# Minibinder design review: a Lactobacillaceae GAF domain

The target is a GAF domain-containing protein from Lactobacillaceae.

Target sequence: MTPIDSLLPAQLAALSEGETNPITIMANASALLFHALDAVNWAGVYLFSARTGTLDLGPFNGEVACTHIEPGKGVVGTAYAKNQALRVPDVHQFAGHIACDAASNAEIVLPLRHAGQVFGILDIDSTTFDRFSEADEQVLGKFADCLADSLDAATLAKVY

Starting binder sequence: MNLYVEHGVKGGYLRLMVYSEEDGELLKDYTFDIKKNPISVKVLLKLIKKVKKQKDPEKRSKKIEKLVELGDLMRAQQ

Folding the sequences together gives this model.
């Protein structure tokens, strides 16, 4: 298993510098992850909508996906409700798994937070079981923090 | 400090040079093997293009500061 490149957070920070459009930032973040990580079949963002009470599909790379996920449901919804990263070695063993892509075998989700409040989820799937190590989670956690910092909540509200 | 960059791709290498606009002093001089770092070099080339398109010296320099942070990290990995 190839370790995830520790450059990824710095690459995102540089790509996002001076960028004010949150859709552009999320789209580049997804593309960077999707192309830089081995064995990844999906990388994208879900954003919580107070209007609908669900996590709505944001920018992503991969196959068409679930468009709305309830808090507490599936890997993404559970991470949101718990405000906690989840590293799932086998999605088929996860209670209440939502199978948005049948090819996915492992999944990692990371909260996107502003001032401790989760507003979205970075979601990455792999076709390889147990794809994501603890060291990978640390790098992806820094990536998620950089993404969240780049997504000013006030600017995101103007677009979303 | 206002900054600008020059770059070249030759012989399978990317060279990136960072200058002070005030006196033309060379502040950073990076060389990266494209085959060893294909994704990272692709990202750098996109950033360099964005930097060169930015006409506001203050905004350009902020972008270059991020580019330098990335360049230093990439050099440390070689």
């Amino acid at each position: 298993m190839t370790p995830i490149d520790s450059l990824l957070p710095a690459q995102l920070a540089a790509l996002s510098e001076g960028e004010t459009n949150p859709i552009t930032i999320m789209a580049n973040a997804s593309a960077l992850l999707f192309h830089a990580l081995d064995a990844v079949n999906w990388a994208g963002v879900y954003l919580f909508s107070a209007r609908t009470g669900t996590l709505d599909l944001g920018p992503f790379n991969g196959e068409v996906a679930c468009t709305h996920i309830e808090p507490g449901k599936g890997v993404v919804g559970t991470a949101y409700a718990k405000n906690q990263a989840l590293r799932v070695p086998d999605v088929h063993q996860f209670a209440g798994h939502i199978a948005c892509d049948a090819a996915s075998n492992a999944e990692i989700v990371l909260p996107l937070r502003h001032a401790g409040q989760v507003f979205g989820i970075l979601d990455i799937d792999s076709t390889t079981f147990d794809r994501f190590s603890e060291a990978d989670e640390q790098v992806l956690g820094k990536f998620a923090d950089c993404l969240a910092d780049s997504l000013d909540a006030a600017t995101l509200a103007k677009v979303y | 400090m206002n900054l600008y960059v020059e770059h070249g791709v030759k012989g399978g290498y990317l060279r990136l040079m960072v200058y002070s606009e005030e006196d033309g002093e060379l502040l950073k001089d990076y060389t990266f093997d494209i085959k060893k770092n294909p994704i990272s070099v692709k990202v750098l080339l996109k950033l360099i293009k964005k930097v060169k398109k930015q006409k506001d010296p203050e905004k350009r320099s902020k972008k270059i500061e991020k580019l330098v942070e990335l360049g230093d990290l990439m050099r440390a990995q070689q």

Every structure and outcome here comes from computational prediction, not from an assay.

## 1. K63I

K63, in the binder's second helix, hydrogen-bonds to the backbone of target loop residue E17. Replacing it with isoleucine is predicted to be neutral, and the starting design remains the parent sequence. I63 only grazes E17, and binder L70 loses target A10. However, binder K50 now bonds to the E17 backbone and binder K46 meets target L15, which may compensate.

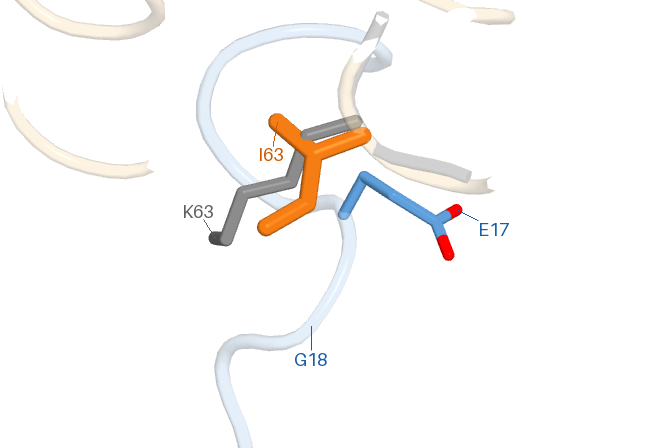
K63I beside target E17 and G18, with the old side chain gray, the new one orange and target residues blue. Only one of the repeated predictions is pictured each time, with dashes for its possible hydrogen bonds; the description keeps to bonds found in a majority of the models.

## 2. V43N and M74K

Binder V43, in the first helix, rests against target Q11, while M74, in the second, contacts target L7. Making both polar is predicted to be severely damaging, and the pair is dropped. No reliable binding pose emerges. Burying an amide and a charge where nonpolar side chains sat is probably costly, though either mutation could be responsible.

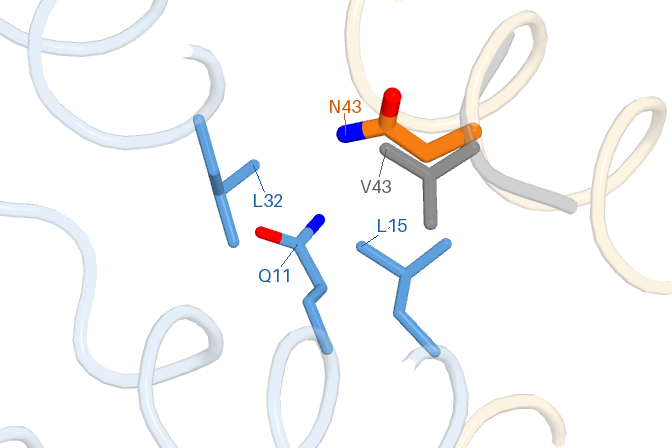
V43N overlaid on the parent pose, near target Q11, L15 and L32.

## 3. L47H and L73E

Two binder leucines change: L47, which sits against target A14 and L15, and L73, which skims target L7 and A10. The variant is predicted to be strongly deleterious and is set aside. It has no dependable pose, perhaps because a polar ring, a carboxylate or both are mismatched with this nonpolar helical surface.

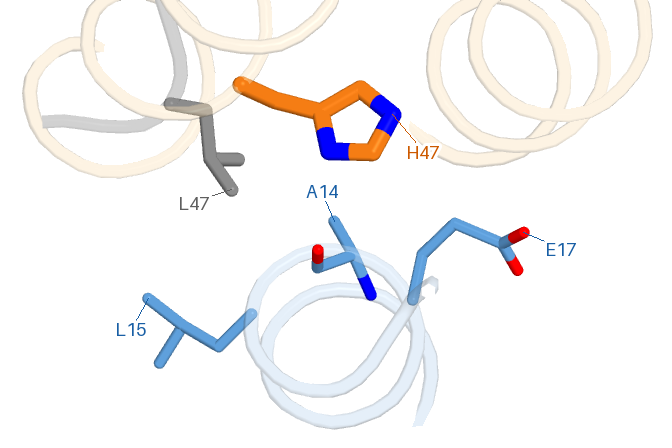
L47H with target A14, L15 and E17.

## 4. V43I and K63H

V43I enlarges the binder residue lying against target Q11, and K63H replaces the lysine bonded to the backbone of target E17. Together they are predicted to be advantageous, and both enter the parent sequence. I43 retains Q11, H63 leans on E17 without the hydrogen bond, and binder L47 loses target L15. Isoleucine's extra carbon may fill space better, but this variant cannot apportion the gain.

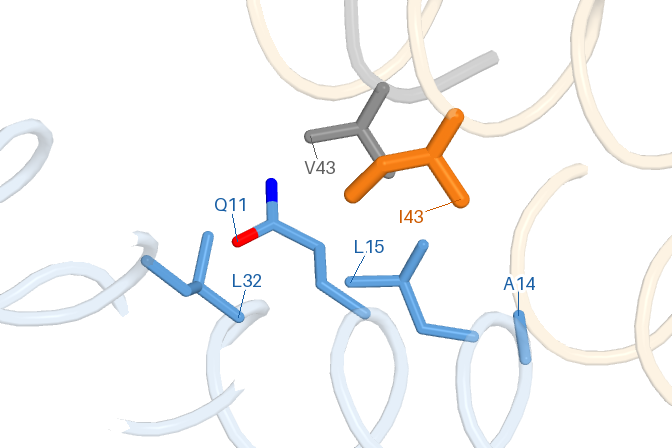
V43I among target Q11, A14, L15 and L32.

## 5. S40E and M74F

Binder S40 hydrogen-bonds to target Q11, and binder M74 touches target L7. With glutamate and phenylalanine in their places, the predicted effect is highly damaging, so the parent sequence stands. The complex cannot be placed with confidence. Both replacements are bulkier, and either might crowd the target helix; glutamate may also disrupt the bond to Q11.

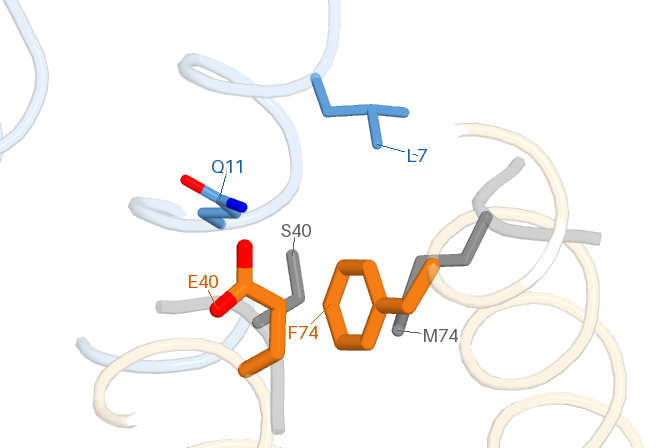
M74F and S40E with target L7 and Q11.

## 6. L73I

In the parent sequence, L73 of the second helix contacts target L7. The swap to its isomer is predicted to be deleterious and is not kept. I73 still reaches L7, so the contacts do not explain the loss. Branching next to the backbone may suit the helix less well.

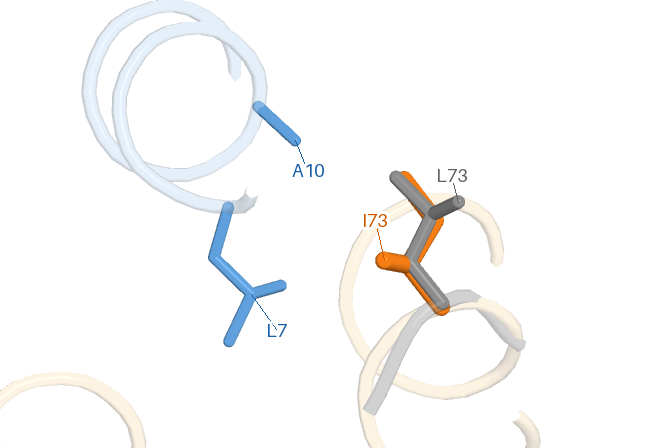
L73I near target L7 and A10.

## 7. I39M and L70F

Binder I39 meets target A36, while binder L70 covers target A10 and Q11. Mutating them to methionine and phenylalanine is predicted to be damaging, and neither change is retained. M39 shifts to target L32 and F70 adds target A14. Meanwhile, binder H63, K66 and M74 lose target E17, A14 and L7, respectively. The ring may lever the second helix away, although its effect is not isolated.

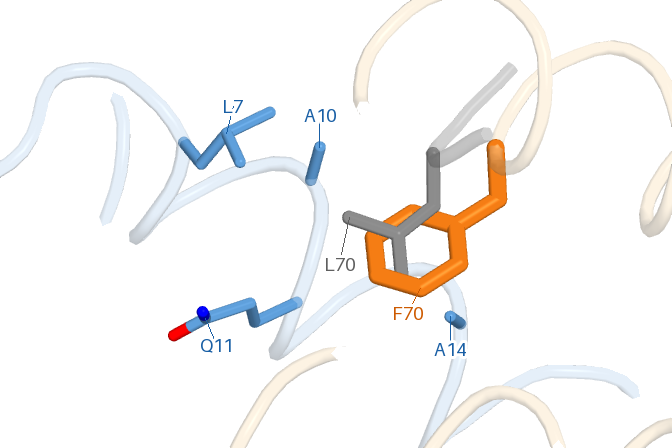
L70F with target L7, A10, Q11 and A14.

## 8. I43Y

Tyrosine replaces binder I43, which lies against target Q11. This single mutation is predicted to be severely deleterious, so isoleucine stays. No convincing pose results. A site that accommodates valine and isoleucine probably lacks room for a large ring with a polar tip.

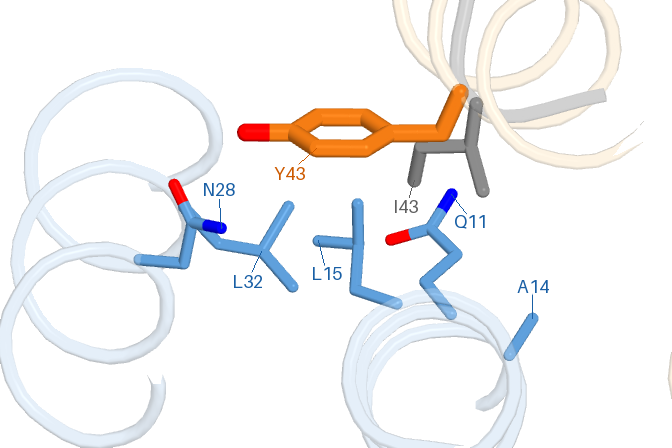
I43Y overlaid on the parent pose, among target Q11, A14, L15, N28 and L32.

## 9. L47F

Binder L47, in the first helix, now contacts target A14. Phenylalanine here is predicted to be very damaging and is rejected. The binder's placement becomes uncertain, suggesting that the chains approach too closely at A14 to admit a rigid aromatic ring.

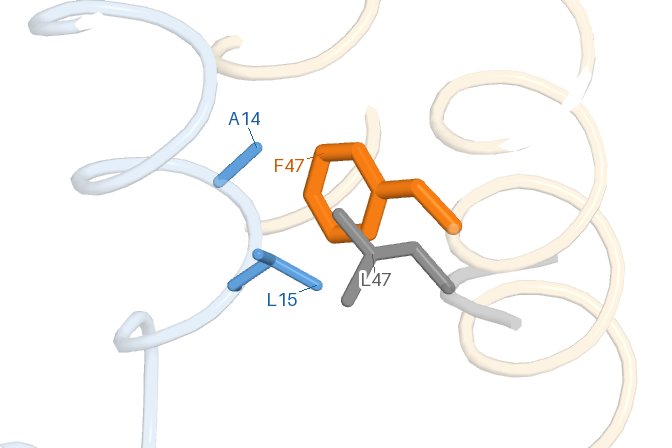
L47F opposite target A14 and L15.

## 10. L47F and L70V

L47F, facing target A14, is paired with a smaller residue at binder L70, which contacts target A10 and Q11. The combination is predicted to be strongly deleterious, leaving the parent sequence unchanged. Again there is no trustworthy pose. L47F alone suffices for such a loss, so the only lesson about valine is that it provides no rescue.

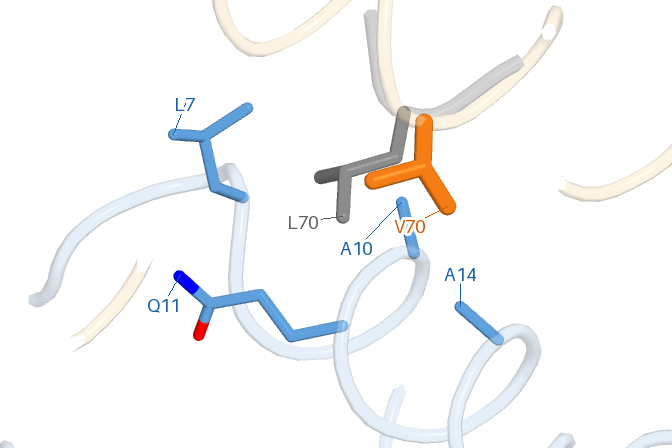
L70V overlaid on the parent pose, with target L7, A10, Q11 and A14.

## 11. H63I

Binder H63 leans on target E17. Changing it to isoleucine is predicted to be beneficial, and I63 joins the parent sequence. It hardly reaches E17, so the contacts do not account for the gain. Since isoleucine is neutral against lysine in variant 1, removing histidine may be what helps. The new parent sequence differs from that variant only by V43I, which indirectly supports I43 as well.

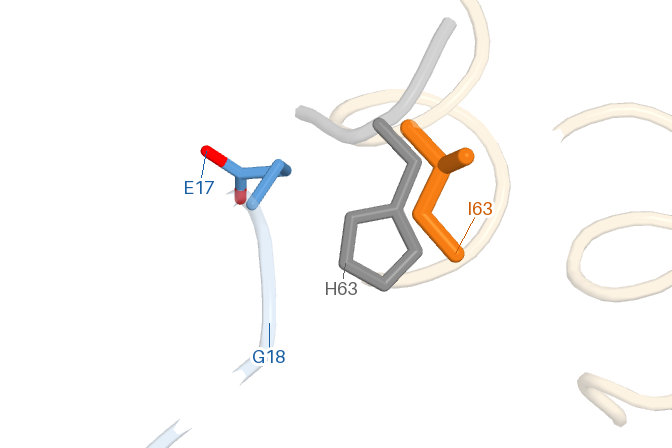
H63I beside target E17 and G18.

## 12. L47V and K66I

L47V shortens the binder residue on target A14, and K66I removes the charge from one lying across target A14 and E17. The pair is predicted to be tolerated without benefit and is not adopted. Both new residues keep the same partners. Nonpolar contact may be enough at these positions, or opposing effects may cancel.

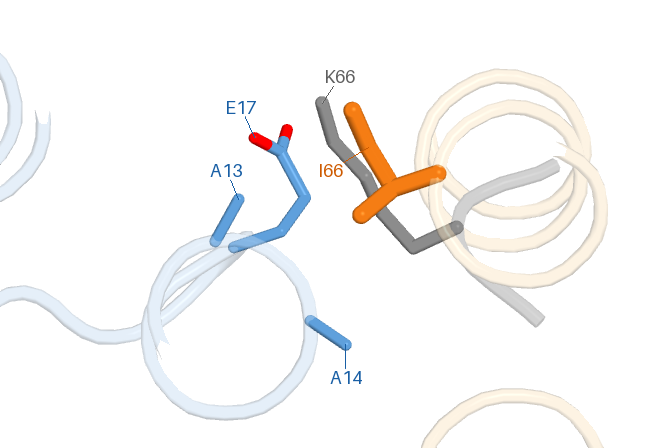
K66I with target A13, A14 and E17.

## 13. K46L

K46, in the binder's first helix, only brushes target L15. Leucine is predicted to be advantageous here and is carried forward. L46 makes similarly marginal contact, so no new interaction explains the result. It may stabilize the binder helix or make a better neighbor for nonpolar L15 than a charged residue does.

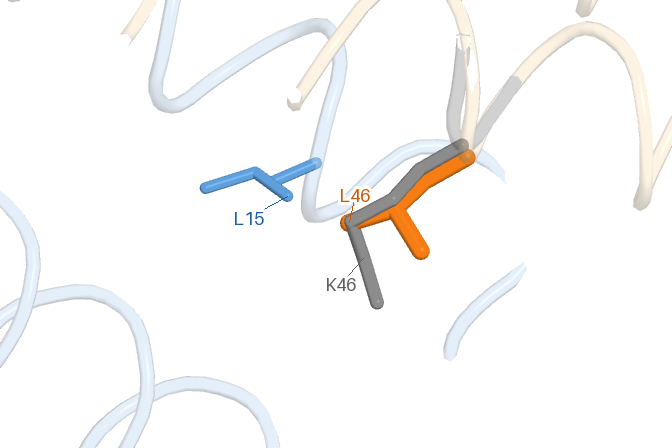
K46L near target L15.

## 14. N37F

Binder N37 lies in a loop and has no consistent target partner. The predicted effect of phenylalanine is neutral, and asparagine remains. F37 reaches target L7, as does binder M74, but binder L73 loses it. Packing around L7 appears to be redistributed with little net gain.

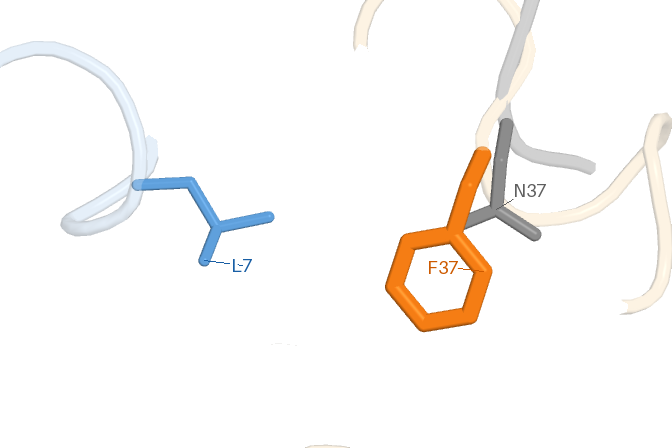
N37F near target L7.

## 15. L47A

Binder L47, resting on target A14, is trimmed to alanine. The mutation is predicted to be highly beneficial and becomes part of the parent sequence. A47 itself scarcely meets A14, but binder I43 gains that residue, and binder I63 settles against target E17 and G18.

Removing bulk probably lets the surrounding surfaces close together. This fits the large losses with phenylalanine and with the histidine-containing pair. Valine, neutral alongside K66I, may not be small enough.

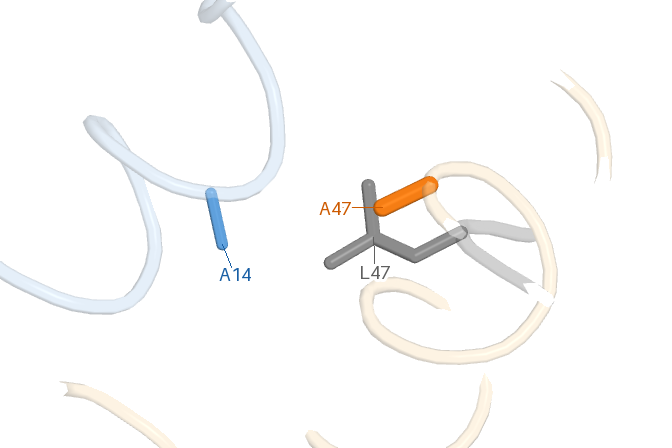
L47A opposite target A14.

## 16. L70I

Binder L70 now spans target A10, Q11 and A14. Isoleucine is predicted to be damaging, so leucine is retained. I70 keeps A10 and Q11 but loses A14. As the two side chains are equal in size, the position of the branch likely determines the fit.

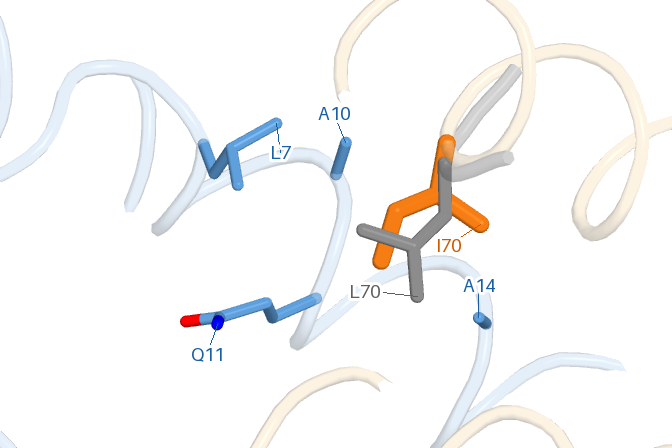
L70I with target L7, A10, Q11 and A14.

## 17. L46M and L73F

Methionine replaces binder L46, at the edge of target L15, and phenylalanine replaces binder L73, on target L7. This variant is predicted to be neutral and is not taken forward. M46 engages L15 and F73 spreads over target S6, L7 and A10, while binder M74 loses L7. That loss may offset the added packing.

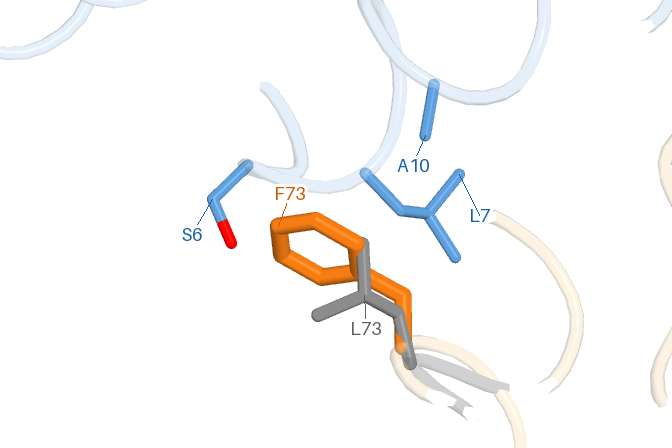
L73F with target S6, L7 and A10.

## 18. K50R

Binder K50 hydrogen-bonds to the backbone of target L15 and E17 and forms a salt bridge with target E19. Arginine is predicted to be tolerated but no better, so lysine stays. R50 keeps those backbone bonds and adds one to target A14, while giving up the salt bridge. The exchange seems roughly even.

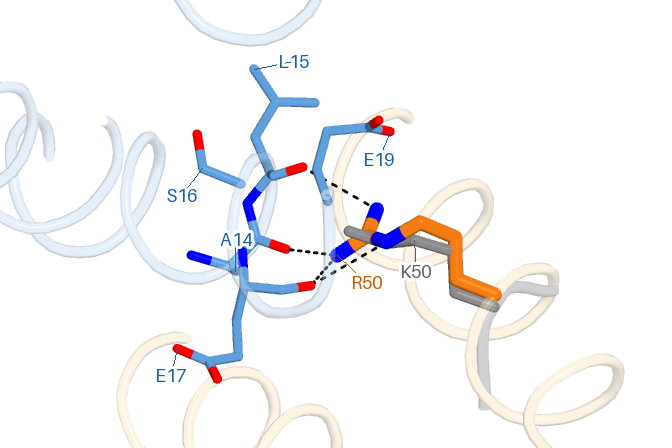
K50R with target A14, L15, S16, E17 and E19.

## Final design and target preferences

The best design is variant 15, which carries V43I, K46L, L47A and K63I relative to the start. It is predicted to be far better than the starting binder, with a confidently modelled interface.

Final binder sequence: MNLYVEHGVKGGYLRLMVYSEEDGELLKDYTFDIKKNPISVKILLLAIKKVKKQKDPEKRSKIIEKLVELGDLMRAQQ

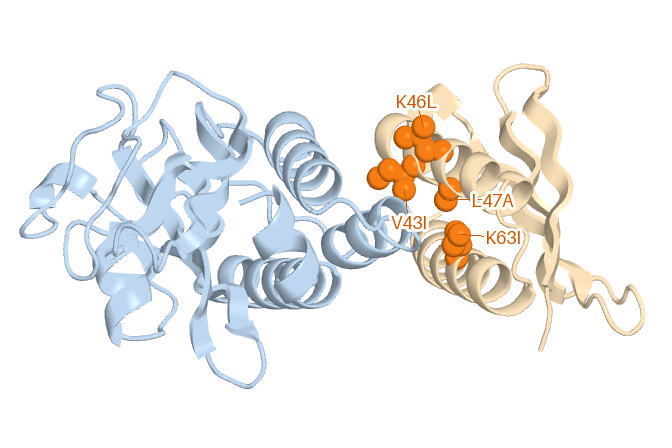
The final complex, with the target pale blue, the binder pale orange and side chains that differ from the start as orange spheres.

The predictions favor two binder helices fitted closely against the target helix that runs through L7, A10, Q11, A14 and L15. At the center, they prefer aliphatic binder residues of specific size and shape: isoleucine at 43, alanine at 47 and leucine at 70. Binder L73 and M74 cover target L7, and binder I39 meets target A36. At the binder's margins, leucine is favored over lysine at 46, and isoleucine over histidine at 63.

Polar contacts flank this core in the model. Binder S40 bonds to target Q11, binder Q77 to target D5, and a positive residue at binder position 50 to the backbone of target L15 and E17, with lysine also reaching target E19. Binder K62, I63 and K66 gather around target E17.

The predictions argue against aromatic rings at binder positions 43 and 47 and against isoleucine at 70 and 73. With less certainty, because the mutations come in pairs, they also disfavor polar residues in the nonpolar core and added bulk at 40, 70 or 74. Extra contacts alone do not ensure a better predicted interface, and opposite target A14 the smallest side chain tried fares best.